# Side-chain replacements in a minibinder against a DUF2478 domain-containing protein

The target is a DUF2478 domain-containing protein from a Spirochaetota bacterium.

Target sequence: MVYLISGKRDEGKTTKLKQLSEDQKKAFGFIAEKIHDCGRVTTYNLVNINNQETCVLARLASLPLQEGWGEDFTHGPFRFSYSGFKWARNLLSAAIEAGGKVFFIDELGKLELNGKGHSDLIKEALKTGMNLYISIRDVNVEDAVKTFGIGDYTIIEVD

Starting binder sequence: MKSPAELFRQSLEAFGGDASDEELKNALVEALIRAGDPRWKEIEGRVDYFSSVDIEEEIEKLQ

Structure prediction before any mutation:
């Protein structure tokens, strides 16, 4: 079953994902964590729901990159690390190998609608038959259902 | 080197016309920094307190 956690931009979708993951006996997946400096978001980390390990996914394009950053691409004001997206895909692989039943994905956005970012991860996850919890901006729900061929889903609105 | 206006426009395209105030603030400051435009020094420390009107005014100055 696919659950789309729908809300407006900056409306607490990640907080809702965290709450839902705590209701699961054993949940796999990741959430996105914003890091602020001087009142601006400078970094997005991915956080493994299962063990709280983190991986840097994106940083402002003007900022120094950590050692071992590797190949990246720019989207908007941020540079996105390919190794960060690979780290997330490895979490799905580990969940499958462990016989996981539930997987959390933060977030399906414009990158994914254009076949980038977590797009391949989402396609693979949909084939597993796991219960998926996916955060998404409300304006993107229709496009996501079409793009990924999501036939049976439930919308959970964030208030 | 691209101008601040060009860099900002690229960010708007990446957002797909649905940018939050937080995203616009980041795009504004980053466009100035990446273009080497010294205006970023004045704005960066204040941008956290910008209203939507303040953001619009600064964007117009990129023209």
């Amino acid at each position: 079953m696919v659950y789309l956690i729908s809300g407006k931009r900056d409306e607490g979708k990640t907080t809702k994902l965290k709450q839902l993951s705590e209701d699961q006996k054993k949940a796999f997946g990741f959430i996105a964590e914003k890091i602020h400096d001087c009142g601006r978001v400078t970094t997005y980390n991915l956080v493994n729901i299962n063990n709280q390990e983190t991986c840097v996914l994106a940083r402002l394009a003007s900022l120094p990159l950590q050692e071992g950053w590797g190949e990246d691409f720019t989207h908007g004001p941020f540079r996105f690390s390919y190794s960060g997206f690979k780290w997330a895909r490895n979490l799905l692989s580990a969940a499958i190998e462990a016989g996981g039943k539930v997987f959390f994905i933060d977030e399906l956005g414009k990158l994914e609608l254009n076949g980038k970012g977590h797009s391949d991860l989402i396609k693979e996850a949909l084939k597993t038959g796991m219960n998926l919890y996916i955060s998404i901006r409300d304006v993107n729900v229709e496009d996501a259902v079409k793009t990924f061929g999501i036939g049976d889903y439930t919308i959970i609105e964030v208030d | 080197m691209k101008s601040p206006a060009e860099l900002f426009r690229q960010s708007l395209e990446a957002f797909g016309g649905d940018a939050s105030d937080e995203e616009l603030k980041n795009a504004l400051v980053e466009a100035l920094i990446r273009a080497g435009d010294p205006r970023w020094k004045e704005i960066e420390g204040r941008v956290d307190y910008f209203s939507s009107v303040d953001i619009e005014e600064e964007i117009e100055k990129l023209q």

All structures here, and all judgments of whether a replacement helps, hurts or leaves binding alone, come from computation rather than measurement.

## E30K

E30K, in the binder's second helix, is predicted to impair binding. In the starting design, Glu30 forms a salt bridge with target Arg40, hydrogen bonds to the side chain and backbone of target Ser62, and rests against target Leu60 and Pro77. With lysine, the binder cannot be placed reliably on the target. Reversing the charge probably sets up repulsion with Arg40 while removing a hydrogen-bond acceptor. The starting design remains the current lead.

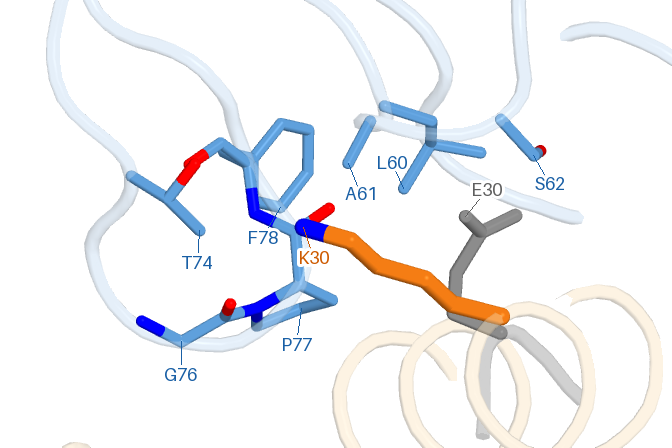
E30K overlaid on the earlier design's pose near target Leu60, Ser62 and Pro77, with the old side chain in gray, the new one in orange and target residues in blue. Here and below, any dashes link polar atoms that lie close in one sampled model; the description keeps to bonds found in a majority of the models.

## E30V

With E30V at the same position, the modelled interaction gets weaker. The variant has no dependable bound structure, so its contacts are unknown. Valine brings no positive charge, but it is too short and nonpolar to reproduce the bonds to target Arg40 and Ser62. Taken with the lysine result, this suggests that losing the carboxylate is costly in itself. Glu30 stays.

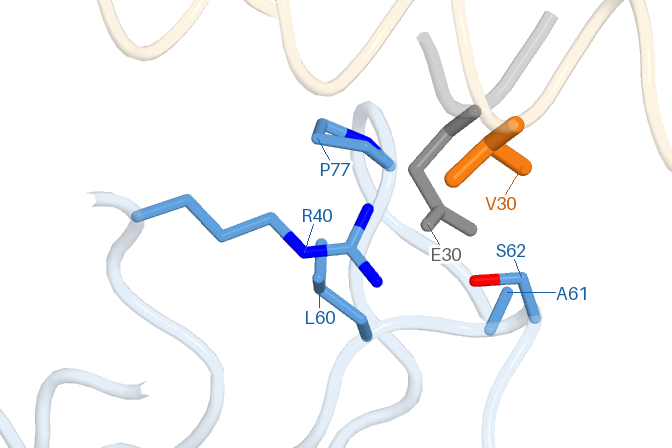
E30V beside target Arg40, Leu60, Ser62 and Pro77.

## A27L

The calculation disfavors A27L, also in the second helix. Binder Ala27 only grazes target Pro77, and with leucine there the binding geometry becomes uncertain. A light contact need not mean there is a cavity to fill, and this position may have room for only a small side chain. The replacement is dropped.

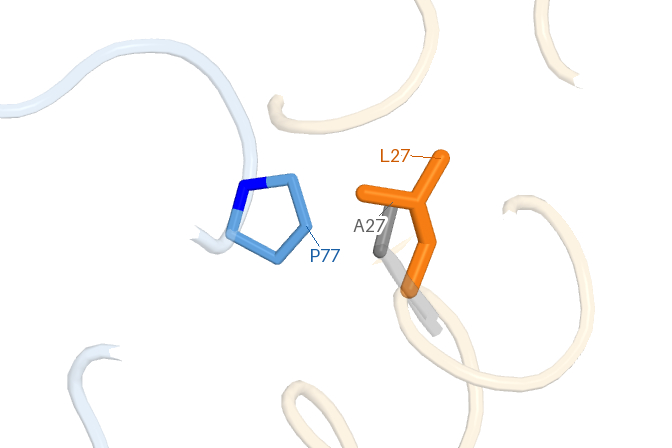
A27L next to target Pro77.

## A19L

A19L, in the loop between the binder's first two helices, gives a predicted loss. Ala19 lies just within reach of target Arg9, while the leucine variant yields no trustworthy complex. The larger, greasy side chain may crowd this charged part of the target or change the loop's shape. Alanine is retained.

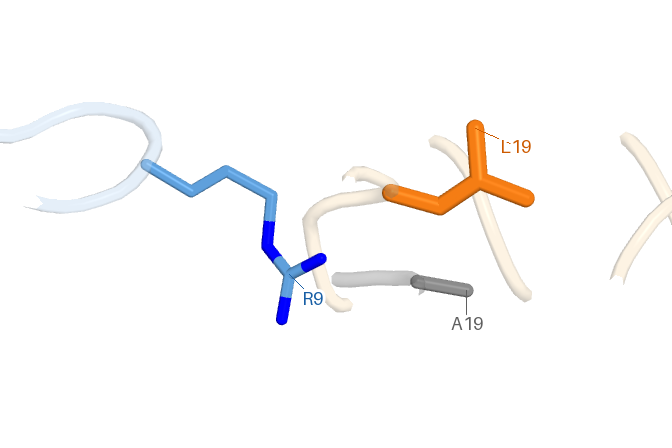
A19L next to target Arg9.

## N26A

Predicted binding is about the same after N26A, in the second helix. Binder Asn26 hydrogen bonds to target Arg40 and the backbone of Val41, and lies against target Leu60 and Pro77. Alanine keeps only glancing contact with Arg40, Val41 and Leu60.

Elsewhere, binder Phe15 meets target Phe78, binder Glu22 meets target His36, and binder Glu23 hydrogen bonds to target Tyr44, while binder Ser11 and Arg34 leave target Gly76 and Ala61, respectively. These adjustments may offset the lost bonds, or those bonds may add little in the first place. The current lead keeps Asn26.

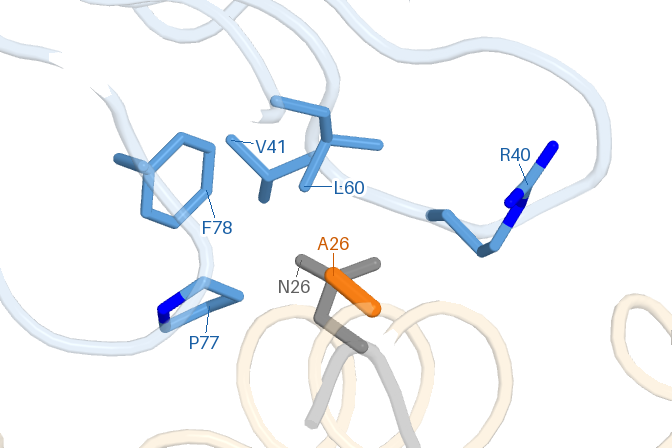
N26A among target Arg40, Val41, Leu60, Pro77 and Phe78.

## F15M

F15M, in the first helix, leaves the modelled interaction essentially unchanged. The ring of binder Phe15 sits against target Pro77, whereas the flexible methionine finds no lasting partner. A close approach between like charges, binder Glu22 and target Asp10, also disappears, which could balance the missing ring contact. Methionine is not carried forward.

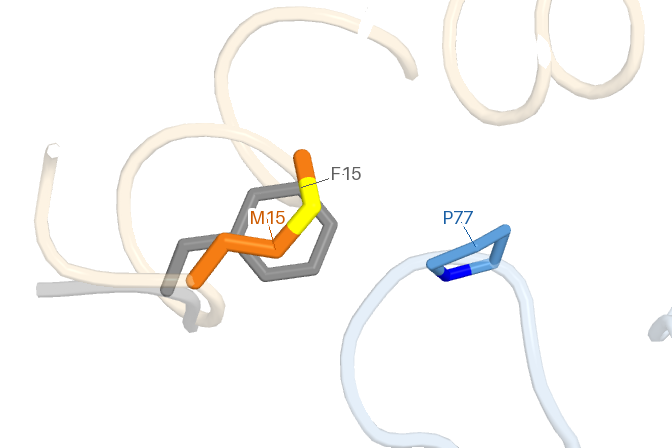
F15M beside target Pro77.

## N26E and I33E

Together, the second-helix replacements N26E and I33E are predicted to diminish binding. In the current lead, Asn26 bonds to target Arg40 and Val41, and Ile33 leans on target Ser62. The variant has no clear placement on the target.

An acid near Arg40 might look attractive, but the new glutamates flank binder Glu30 on a helix face that also carries Glu22. Crowded negative charge, or the cost of burying it, could explain the result. Neither replacement can be blamed alone, and both are set aside.

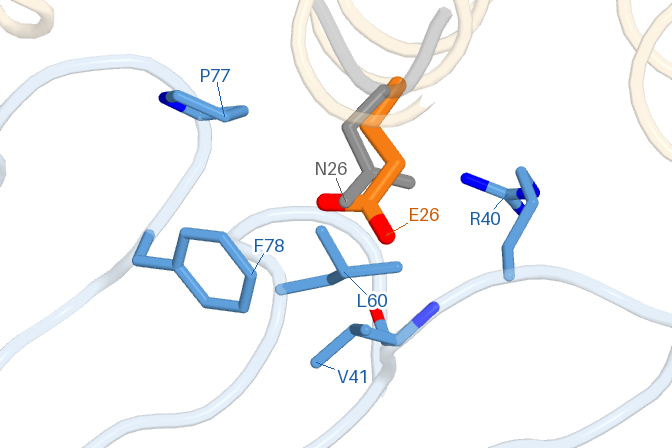
N26E overlaid on the earlier design's pose, with target Arg40, Val41, Leu60, Pro77 and Phe78.

## S11H

S11H, in the first helix, brings a predicted gain. Binder Ser11 touches target Gly76, and histidine extends that contact to target Pro77. Its flat ring plausibly covers this glycine-proline loop better than a short serine can.

Binder Lys25 also gains a hydrogen bond to the backbone of target Gly39 and a contact with target Arg40, while binder Arg34 loses touch with target Ala61. Some of the benefit may therefore come from how the whole binder settles. This variant becomes the current lead.

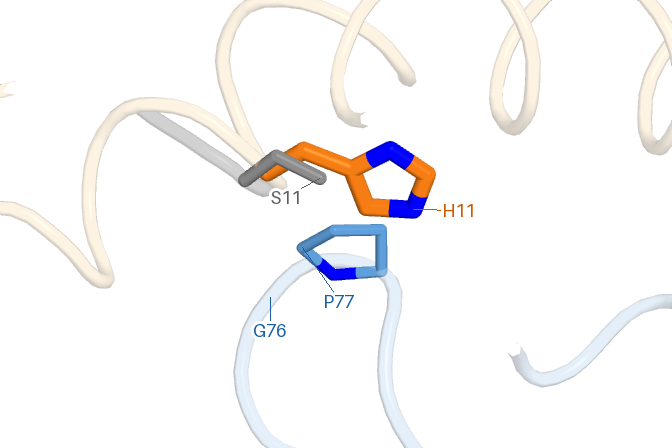
S11H beside target Gly76 and Pro77.

## N26Y

The modelled interaction gets much weaker with N26Y. Binder Asn26 sits among target Arg40, Val41 and Leu60, and no reliable complex emerges with tyrosine in its place. Since alanine is tolerated here in the starting design, missing hydrogen bonds are unlikely to be the whole explanation. More probably, the ring is too large for the space. Asn26 is kept.

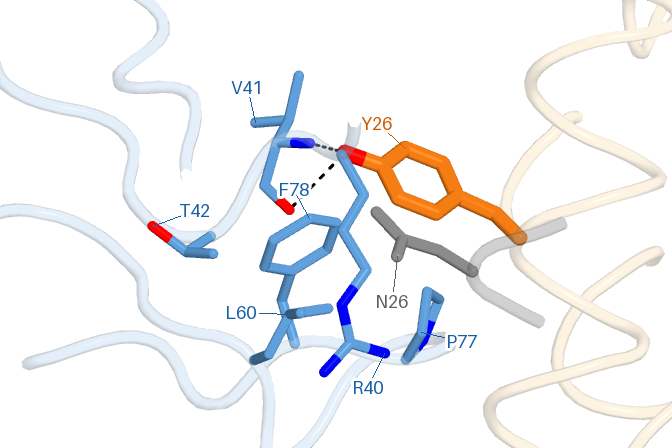
N26Y among target Arg40, Val41, Thr42, Leu60, Pro77 and Phe78.

## S20A

S20A, in the loop after the first helix, is disfavored by the calculation. In the current lead, Ser20 rests against target Arg9 and hydrogen bonds to target Asp10. Alanine lacks the hydroxyl and merely brushes both.

Binder Val47 and Asp48 pick up contacts with target Arg40 and Gly39, respectively, while binder Lys25 loses its contact with Arg40. The simplest reading is that a small hydrogen-bond donor suits Asp10, and that the contacts gained do not make up for its removal. Ser20 stays.

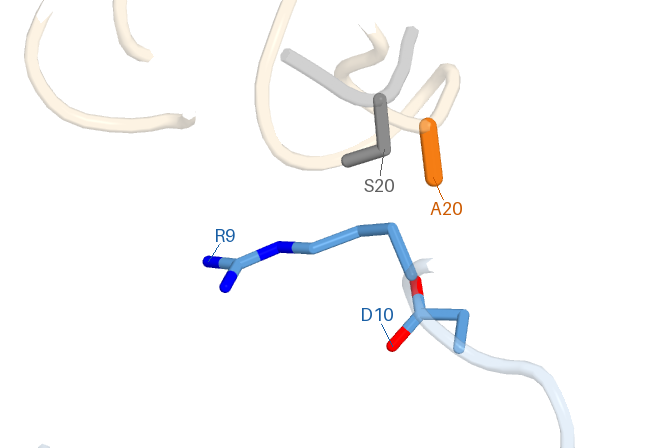
S20A beside target Arg9 and Asp10.

## E44Q and V47I

The pair E44Q and V47I, in the third helix, is predicted to improve binding. Binder Glu44 forms a salt bridge with target Arg40. Glutamine gives up the charge but lies against Arg40 and hydrogen bonds both to it and to the backbone of target Cys38. Unlike a carboxylate, its amide can donate hydrogen bonds as well as accept them. Binder Val47 has no persistent partner, whereas the longer isoleucine reaches target Gly39 and Arg40.

Binder Asn26 also settles against Arg40, while binder Lys25 and Glu30 lose their bonds to the backbones of target Gly39 and Ser62, respectively. A closer fit around Arg40 is a likely explanation, although the two replacements cannot be credited separately. Both enter the current lead.

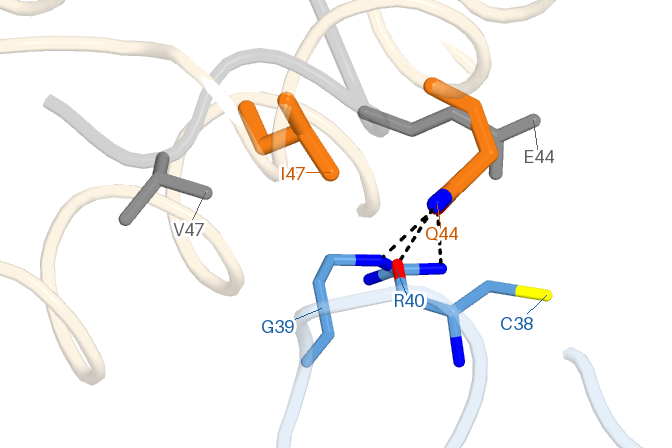
E44Q and V47I with target Cys38, Gly39 and Arg40.

## N26E and V29K

Combining N26E and V29K in the second helix produces a large predicted loss. Binder Asn26 and Val29 both lie against target Arg40, with Asn26 also engaging target Val41 and Leu60. The variant's bound arrangement is too uncertain to read.

Lysine may bring positive charge too close to Arg40, and glutamate may fit poorly beside the Val41 backbone and the nonpolar Leu60. Both variants containing N26E are disfavored, which casts suspicion on it without isolating it. The current lead is unchanged.

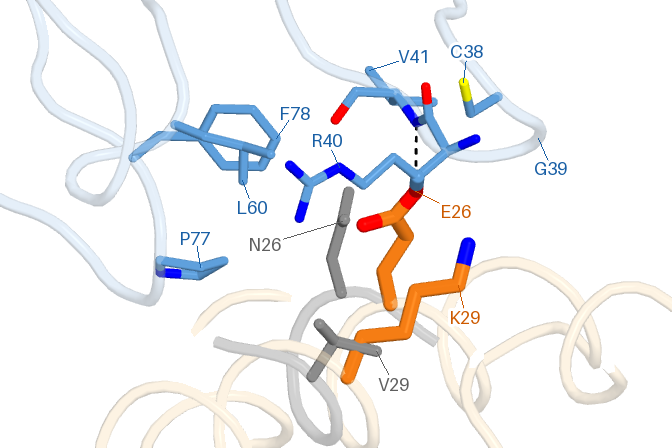
N26E and V29K near target Gly39, Arg40, Val41, Leu60 and Pro77.

## D48V

D48V, in the third helix, is predicted to boost binding. In the current lead, Asp48 only skims target Cys38 and Gly39. Valine makes firmer contact with Gly39, although binder Gln44 no longer lies as snugly against target Arg40. Glycine offers exposed backbone and no charge to pair with, so a compact nonpolar group probably covers it at less cost than a carboxylate that must shed water. Val48 is carried forward.

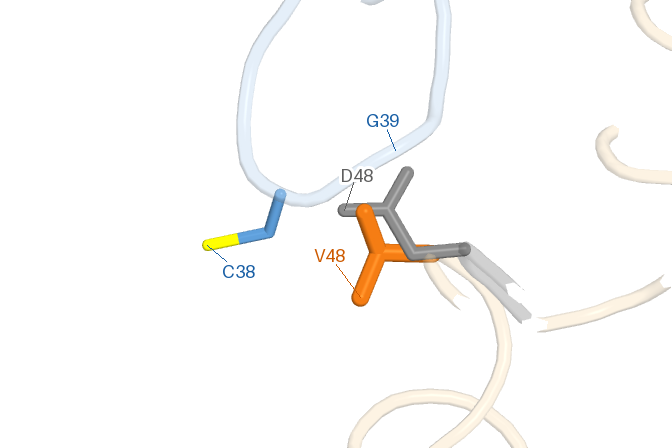
D48V beside target Cys38 and Gly39.

## K25L

K25L, in the second helix, weakens the modelled interaction. Leucine touches target Arg40 just as Lys25 does, so that contact does not explain the difference. However, binder Asn26 loses its close fit against Arg40, and binder Val48 comes away from target Gly39. The branched side chain may disturb how its neighbors sit on this part of the target. Lys25 is retained.

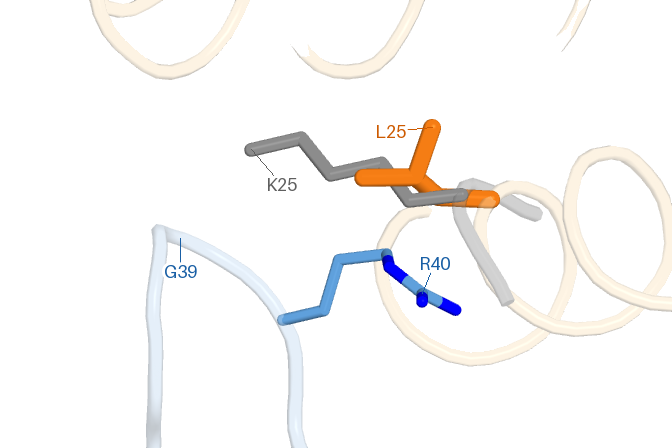
K25L beside target Gly39 and Arg40.

## S52A

The calculation is about neutral on S52A, in the binder's fourth helix. Neither serine nor alanine makes sustained contact with the target, as fits a position outside the interface. The current lead keeps Ser52.

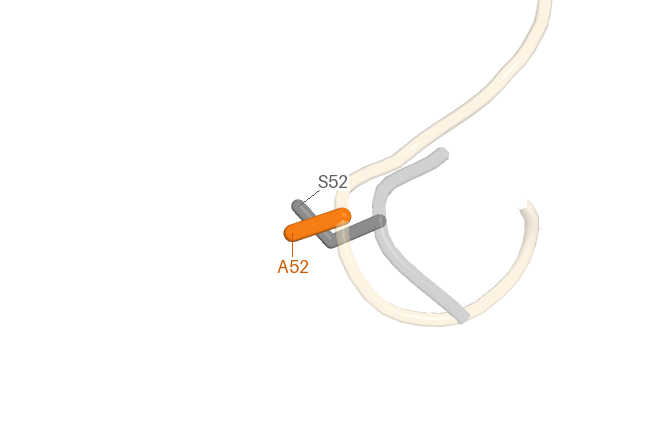
S52A, with no target residue near enough to be drawn.

## F15Y

With F15Y in the first helix, the modelled interaction gets stronger. Tyrosine preserves the contact that Phe15 makes with target Pro77. The backbone hydrogen bond from binder position 15 to target Arg137 disappears, as does the one from binder Ala14 to target His75. The added hydroxyl might suit a partly exposed site, but the contacts do not explain the predicted gain. Tyr15 joins the current lead.

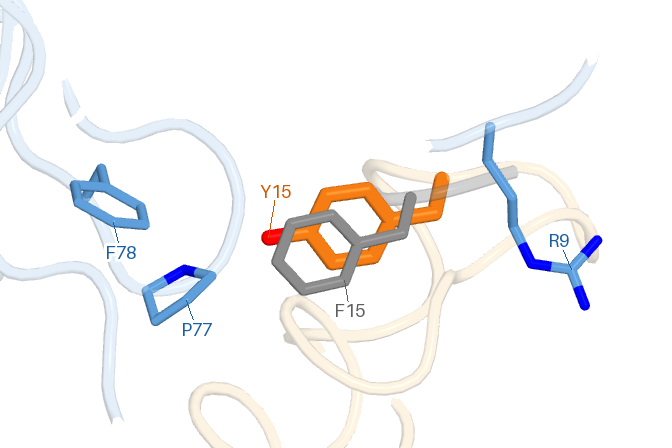
F15Y with target Arg9, Pro77 and Phe78.

## K25E

K25E, in the second helix, is strongly disfavored by the calculation. Binder Lys25 lies along target Arg40, whereas glutamate loses that contact and makes only a faint approach to target Gly39. No salt bridge forms, despite the opposite charges.

Since leucine is also disfavored, the position may need lysine's long unbranched chain, its positive charge, or both. That charge could help balance the binder's own acids, such as Glu22, and reversing it would then cost more than removing it. Lys25 stays.

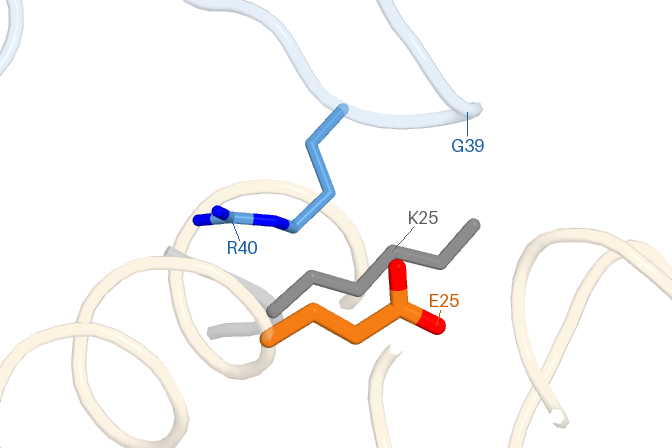
K25E beside target Gly39 and Arg40.

## The design with S11H, F15Y, E44Q, V47I and D48V

The best design overall carries S11H, F15Y, E44Q, V47I and D48V. The calculation favors it by a wide margin over the starting design, and its interface is modelled with confidence.

Final binder sequence: MKSPAELFRQHLEAYGGDASDEELKNALVEALIRAGDPRWKEIQGRIVYFSSVDIEEEIEKLQ

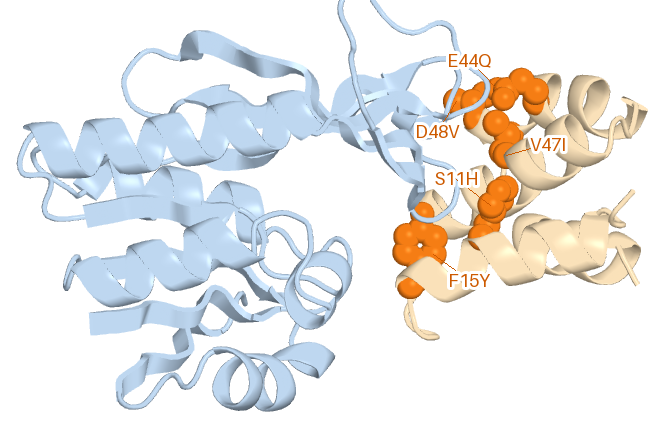
The whole final complex, with the target in pale blue, the binder in pale orange and the side chains that differ from the start as orange spheres.

## What the target wants from a binder

The predictions favor a binder that surrounds target Arg40 with a mix of charged, polar and nonpolar side chains. Binder Glu30 supplies the salt bridge and also bonds to target Ser62, while binder Lys25, Asn26 and Val29 lie against the arginine. On the third helix, Gln44 and Ile47 are favored as a pair, offering a neutral amide to target Cys38 and Arg40 and nonpolar contact to Arg40. Beside target Gly39, valine is preferred to aspartate at binder position 48.

At target Gly76 and Pro77, the predictions favor rings with some polarity, namely binder His11 and Tyr15. The binder's loop does best with a small Ala19 and with the Ser20 hydroxyl facing target Asp10. Further salt bridges join binder Asp18 to target Arg9 and Arg137, binder Glu22 to target Lys34, and binder Glu23 to Arg137, though no variant tests their importance.

The calculation argues against bulky side chains at binder positions 19, 26 and 27, and against giving up the hydroxyl at 20, the lysine at 25 or the carboxylate at 30. It also discourages adding acids simply because target Arg40 is near: every variant with glutamate at binder position 25 or 26 is predicted to bind less well.